Mutating a minibinder against a Micromonospora flavin reductase

The site on this flavin reductase is a mostly helical surface where leucine, valine and methionine side chains lie among tyrosines and charged groups. A binder has to cover the greasy parts without stranding polar groups that would otherwise be satisfied by water. The structures here are predicted, and every binding outcome is calculated from them, with nothing measured.

Target sequence: MSRPRRVETPYPDPGTPEAHVPRRPGWECAGCGLDWPCLDRRRRLLAEYAGNRIALAVLLASYMMDALAERPDLPAAGLRTRFLSWLPRRF

Starting minibinder, 82 residues: MNVDFKNATVEDLDRLWKERPKEMFEAMLPIMRKTREKLESSPGMSANEAFLEALRELKIPKRIHKRMMKIYGKIFELLVNQ

Predicted structure:
């Protein structure tokens, strides 16, 4: 298996959950380059935490707090929207 | 920011939360990060279970766990309802 040098272990491809992790401190998605959490990551999280929406919100709030500390250049309200606004209220 | 959870009383936590909420929030961050680790390793775990496990792992005294959960709940509501 021959690939460009990016990872010492098998690369997660962009279509897997592991590929869509945040690069730090920029917080872009490692898999697609868009703002993390990207659309692919959001879909995966909603599926993985189906029926446990409070836990998902707690998890994302914790990531948002890291992003607030690492990206003080970004407006806090924007990060709050980015990390939390797409979460389902019910169902 | 140095909140001494090992020696803090319930009343100390309430006063800190009332009078210096940003300092209380910052002191909670390591606990929130540990809670995140628990949830990522066990996605079916409830938020309360994960938070309590984080408190135990960080050696936060059991006598303040209930109050810590209450304060955490208030912090969470502020974060999601803003």
């Amino acid at each position: 298996m021959s690939r460009p040098r990016r990872v010492e272990t098998p690369y997660p491809d962009p279509g897997t959950p592991e590929a869509h992790v945040p690069r730090r401190p920029g917080w872009e998605c490692a898999g697609c380059g868009l703002d993390w959490p990207c659309l692919d990551r959001r879909r995966r999280l909603l599926a993985e935490y189906a029926g446990n929406r409070i836990a998902l919100a707690v998890l994302l709030a914790s990531y948002m707090m890291d992003a607030l500390a690492e990206r003080p250049d970004l407006p806090a309200a924007g990060l709050r929207t980015r990390f939390l606004s797409w979460l389902p209220r019910r169902f | 920011m140095n909140v001494d959870f090992k020696n803090a009383t319930v009343e100390d936590l309430d006063r800190l939360w009332k009078e210096r909420p940003k300092e209380m929030f910052e002191a909670m961050l390591p606990i929130m990060r540990k809670t995140r680790e628990k949830l990522e390793s066990s996605p079916g775990m409830s938020a309360n279970e994960a938070f309590l496990e984080a408190l135990r792992e960080l050696k936060i005294p059991k006598r303040i766990h209930k109050r810590m959960m209450k304060i955490y709940g208030k912090i969470f509501e502020l974060l999601v309802n803003q």

Each mutant is built on, and compared with, the template: the best design so far, initially the starting sequence. Mutations are always in the binder.

1. P43I replaces a loop proline that rests against target Glu48 and Tyr49 and hydrogen-bonds through its backbone to Asn52. Predicted binding drops sharply. Ile43 holds no lasting contact, although binder Ala47 now meets target Ala55. Proline's ring restricts the backbone, so it probably holds the loop in a shape that fits the target.

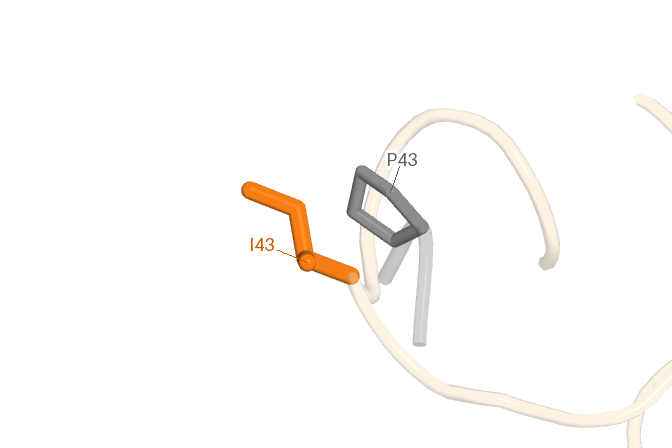
P43I, with the old binder overlaid on the new pose and no target residue near enough to draw; close-ups show old side chains in gray, new ones in orange and target residues in blue. Throughout, dashed lines are the polar contacts of just the one model drawn; the description keeps to bonds found in a majority of the models.

2. R33N+R36I changes arginines on helix 2 that both form salt bridges with target Asp66. Arg36 also lies against Ser62 and Tyr63 and hydrogen-bonds to Ser62, including its backbone. Versus the template, the mutant is predicted to bind far worse. It cannot be placed reliably on the target. Losing the positive charge beside Asp66 is a likely cause, though the mutations cannot be judged separately.

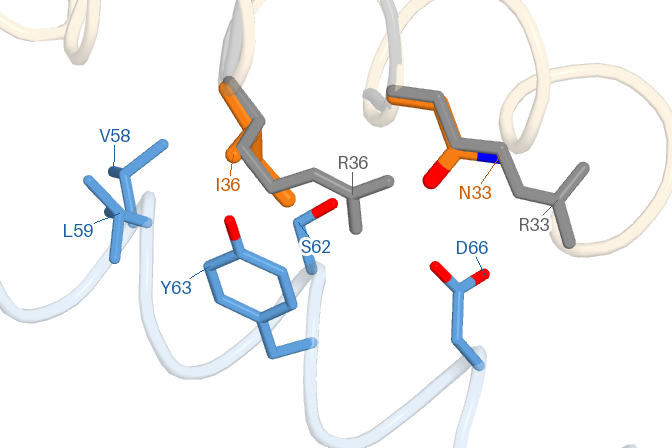
R33N+R36I overlaid on the template's pose, near target Ser62, Tyr63 and Asp66.

3. L39F+E40V alters neighbors on helix 2. Leu39 touches target Ala55 and Val58, with a backbone hydrogen bond to Tyr49, while Glu40 lies against Leu59 and Tyr63 and hydrogen-bonds to the latter. For predicted binding, the pair is strongly detrimental. No dependable arrangement of the complex emerges. Phenylalanine may be too bulky, valine too short, or both.

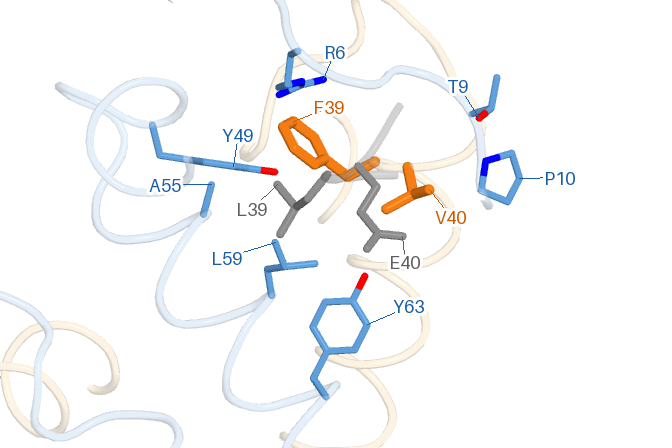
L39F+E40V with target residues including Tyr49, Ala55, Leu59 and Tyr63.

4. R36E+L39I+E40M replaces the binder residues that together span the target from Tyr49 and Ala55 to Tyr63 and Asp66. The modelled interface is plausibly much less stable. The binder's position is uncertain, so new contacts cannot be read. Glu36 would bring a negative charge toward target Asp66, an obvious suspect, but the other mutations may contribute.

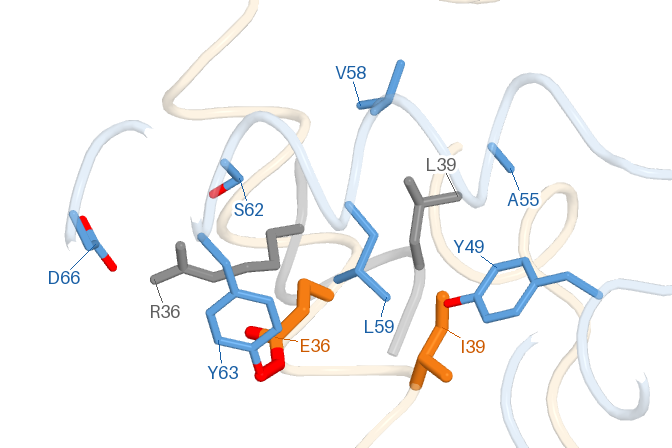
R36E and L39I near target Tyr49, Val58, Ser62 and Asp66.

5. E40L+A47K+L79Q changes Glu40, beside target Leu59 and Tyr63; Ala47 on helix 3, which grazes Ile54, Ala55 and Val58; and Leu79 on helix 4, which sits against Met64 and Met65. All told, this mutant is expected to bind much more weakly. Its docking is unresolved. Lys47 and Gln79 would both put polar groups against nonpolar surface, a possible cost, but no mutation is isolated here.

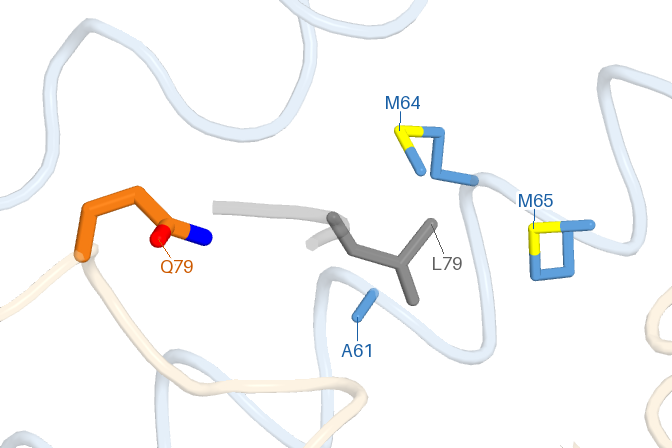
L79Q overlaid on the template's pose, with target Ala61, Met64 and Met65.

6. E40A trims to a methyl group the side chain that reaches target Leu59 and Tyr63. With this mutation alone, computed binding falls steeply. The model finds no trustworthy placement. Alanine is presumably too short to cover Leu59, although this mutant cannot separate lost bulk from the lost hydrogen bond.

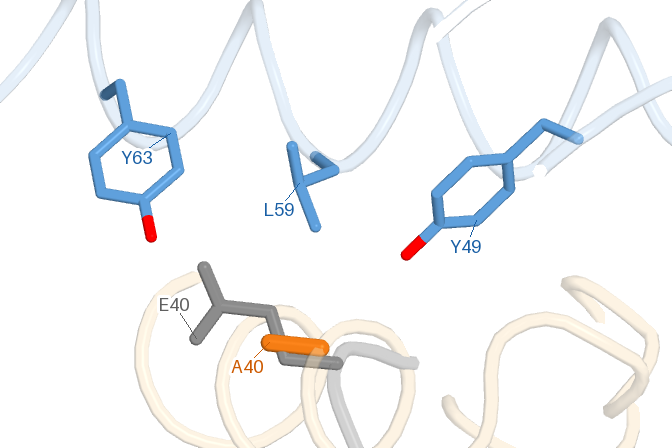
E40A with target Tyr49, Leu59 and Tyr63.

7. M32S+L39V+Y72H changes Met32 on helix 2, which brushes target Ser62 and Met65, along with Leu39 and helix 4's Tyr72, which both touch Val58. Against the template, the mutant is predicted to bind far worse. No reliable complex results. Each replacement is smaller, and serine and histidine are more polar, so together they may leave the patch around target Val58 poorly covered.

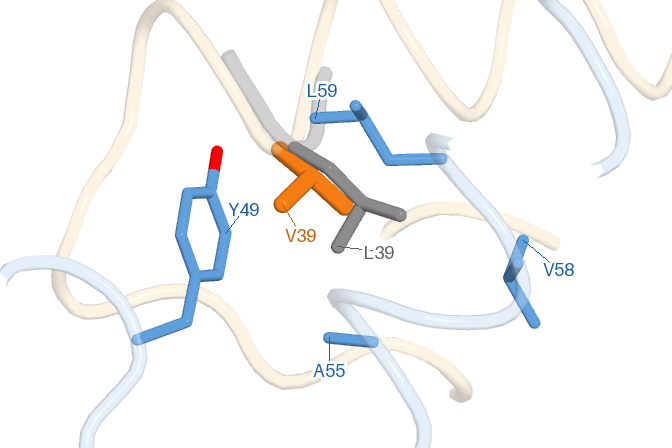
L39V overlaid on the template's pose, with target Tyr49, Ala55, Val58 and Leu59.

8. R36Q+E40K+V80I alters Arg36, the partner of target Ser62 and Asp66; Glu40, next to Leu59 and Tyr63; and Val80 on helix 4, in faint contact with Leu84. As far as modelled binding goes, the combination is highly detrimental. The binder's orientation is left in doubt. Glutamine can hydrogen-bond but cannot form a salt bridge, which may matter, as may the charge reversal at position 40.

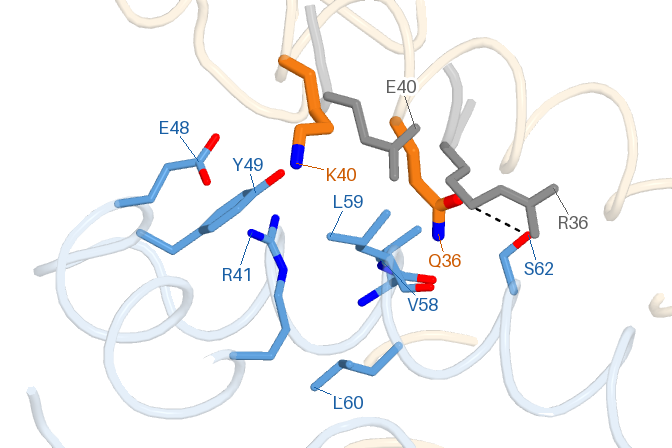
R36Q and E40K with target residues including Arg41, Glu48, Leu59 and Ser62.

9. V10S replaces a helix 1 valine that has no persistent contact with the target. The predicted interface is plausibly more stable, and this mutant becomes the template. Ser10 makes no lasting contact either, so the contacts do not explain the gain. An indirect effect on the binder's fold is conceivable.

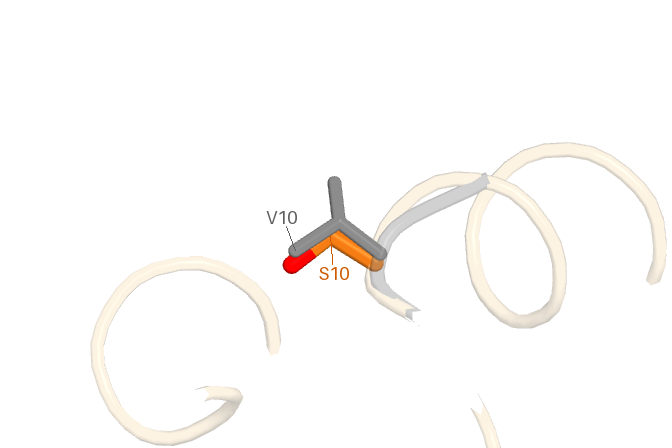
V10S, with no target residue near enough to draw.

10. L39K puts a charged side chain where leucine meets target Ala55 and Val58 and bonds through its backbone to Tyr49. Overall, the mutant is predicted to bind much more weakly. Lys39 forms a salt bridge with target Glu48, and the binder shifts. Its Met32, Arg36 and Phe76 pick up target Val58, Leu59 and Arg53, respectively, but Arg36 loses its packing with Ser62, and Glu40 its packing with Leu59 and Tyr63. The new ion pair apparently cannot repay the loss of leucine's nonpolar fit.

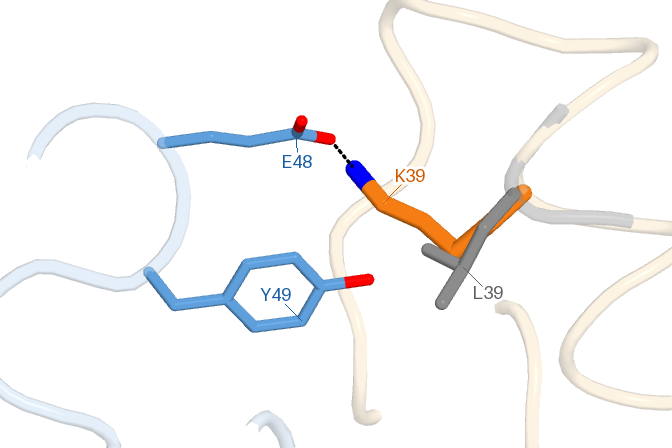
L39K, with the old binder overlaid on the new pose, beside target Glu48 and Tyr49.

11. R36L changes only the arginine that engages target Ser62, Tyr63 and Asp66. Predicted binding drops heavily. The complex has no well-defined arrangement. Leucine offers neither charge nor side-chain hydrogen bonds, and since every mutant lacking Arg36 fares badly, this spot seems to need arginine's reach and charged tip.

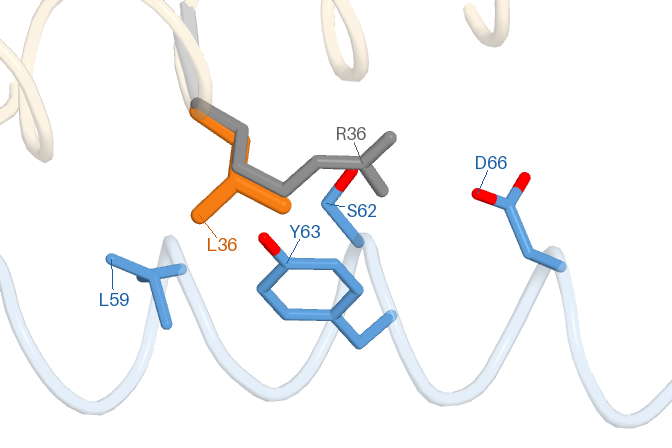
R36L overlaid on the template's pose, near target Ser62, Tyr63 and Asp66.

12. S46T adds a methyl group to a loop serine that only skims target Asn52. Relative to the template, it is computed to bind far worse. Thr46 keeps the same faint contact, so the contacts give no explanation. Branching close to the backbone may strain the loop or the start of helix 3.

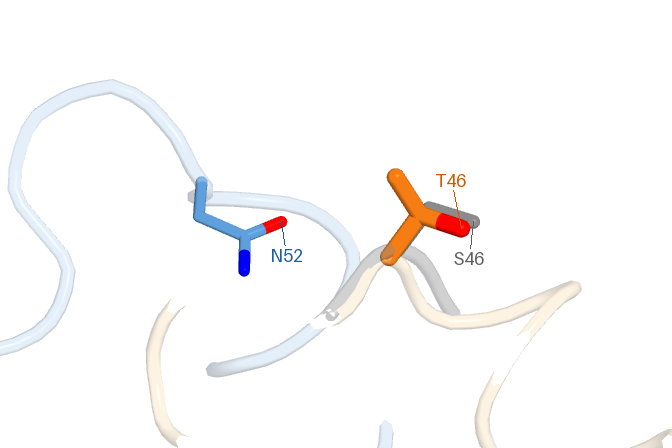
S46T beside target Asn52.

13. R20D+R33K+V80G changes Arg20, a loop residue without a lasting target contact; Arg33, paired with target Asp66; and Val80, which grazes Leu84. For expected binding, the set is severely detrimental. Lys33 loses the salt bridge and merely brushes Ser62, while Asp20 and Gly80 hold no contact. Lysine may lack the geometry to reach Asp66, though glycine could also loosen helix 4 and Asp20 could disturb the fold.

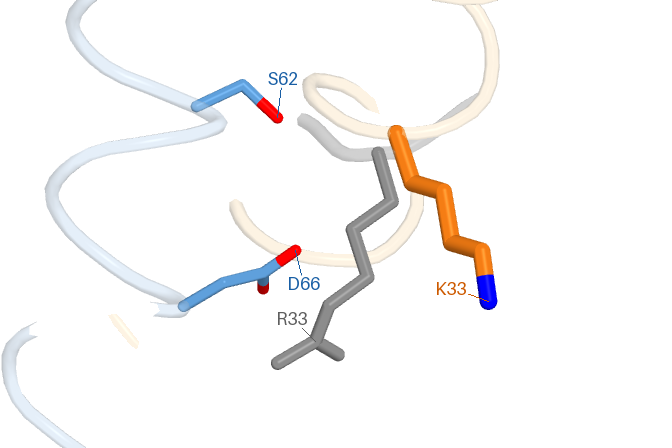
R33K with target Ser62 and Asp66.

14. N2K+A8M+E77N changes two loop residues near the binder's N-terminus and a glutamate on helix 4, none in regular contact with the target. The modelled interface is plausibly more stable, and all three mutations join V10S in the template. The new residues also stay clear of the target. The binder's net charge becomes more positive, but the contacts reveal no cause, and no single mutation can be credited.

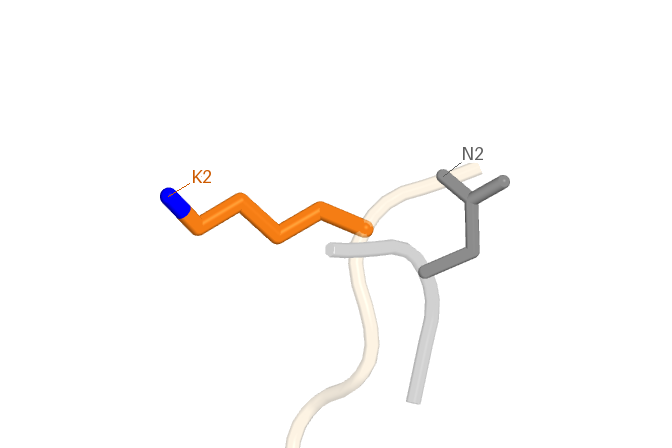
N2K, with no target residue near enough to draw.

15. S46G removes the side chain that lightly touches target Asn52. On balance, the mutant is predicted to bind about as well as the template, which is retained. Gly46 has no lasting contact, so that touch seems dispensable. Taken with S46T, this suggests that the position needs a small or unbranched residue more than a hydroxyl.

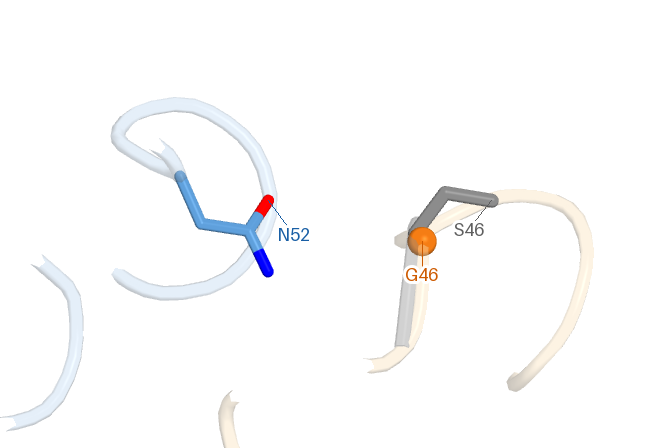
S46G beside target Asn52.

16. E40L+M68L replaces Glu40, which contacts target Leu59 and hydrogen-bonds to Tyr63, and binder Met68, which has no persistent target contact. Predicted binding rises, and both mutations are kept. Leu40 lies against Leu59 without the hydrogen bond, and the binder's Leu68 stays off the interface. Relative to the template, binder Phe25 gains contact with the target's own Leu68, Pro43 with Glu48, and Ala47 with Val58. Leucine plausibly supplies bulk that alanine lacks, though M68L may share the credit. E40L also appears in mutant 5, which points to A47K or L79Q as the trouble there, albeit on a different template.

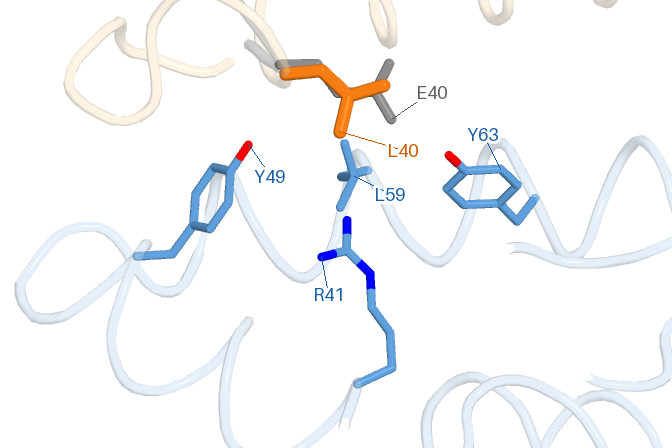
E40L with target Arg41, Tyr49, Leu59 and Tyr63.

The best design carries N2K+A8M+V10S+E40L+M68L+E77N. It is predicted to bind far better than the starting sequence, with a confidently modelled interface.

Final sequence: MKVDFKNMTSEDLDRLWKERPKEMFEAMLPIMRKTREKLLSSPGMSANEAFLEALRELKIPKRIHKRLMKIYGKIFNLLVNQ

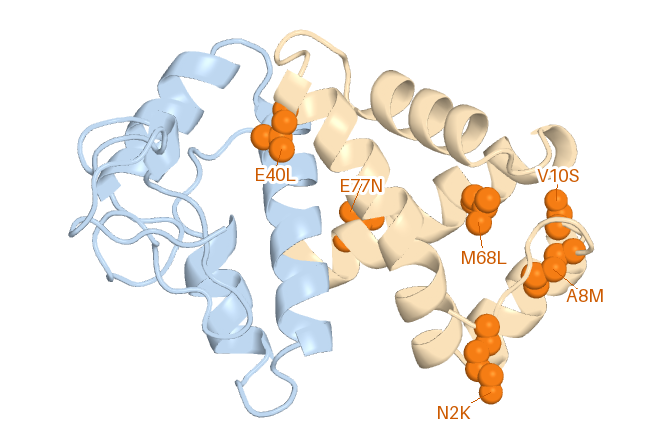
The whole final complex, with the target in pale blue, the binder in pale orange and side chains that differ from the start as orange spheres.

The predictions favor a broad nonpolar face with a charged anchor beside it. The anchor is binder Arg36, which engages target Ser62 and Asp66 despite lying near the like-charged Arg24. Binder Arg33 joins it at Asp66, though its role is never tested alone. Position 39 favors leucine against target Ala55, Val58 and Leu59, and position 40 a side chain long enough to cover Leu59, with the Tyr63 hydrogen bond apparently optional. In the loop, the predictions favor proline at 43 and serine or glycine at 46.

The rest of the face is supported mainly by modelled contacts. Binder Phe25, Met28, Leu29, Met32, Ile75 and Leu79 surround target Met65, while Ala47, Tyr72 and Phe76 cover Val58, so nonpolar or aromatic side chains look appropriate. The predictions argue against removing the charge at 36, placing lysine at 39 even for a salt bridge, shrinking 40 to alanine, and putting isoleucine at 43 or threonine at 46. Positions away from the interface also merit testing, since they yield predicted gains that the contacts leave unexplained.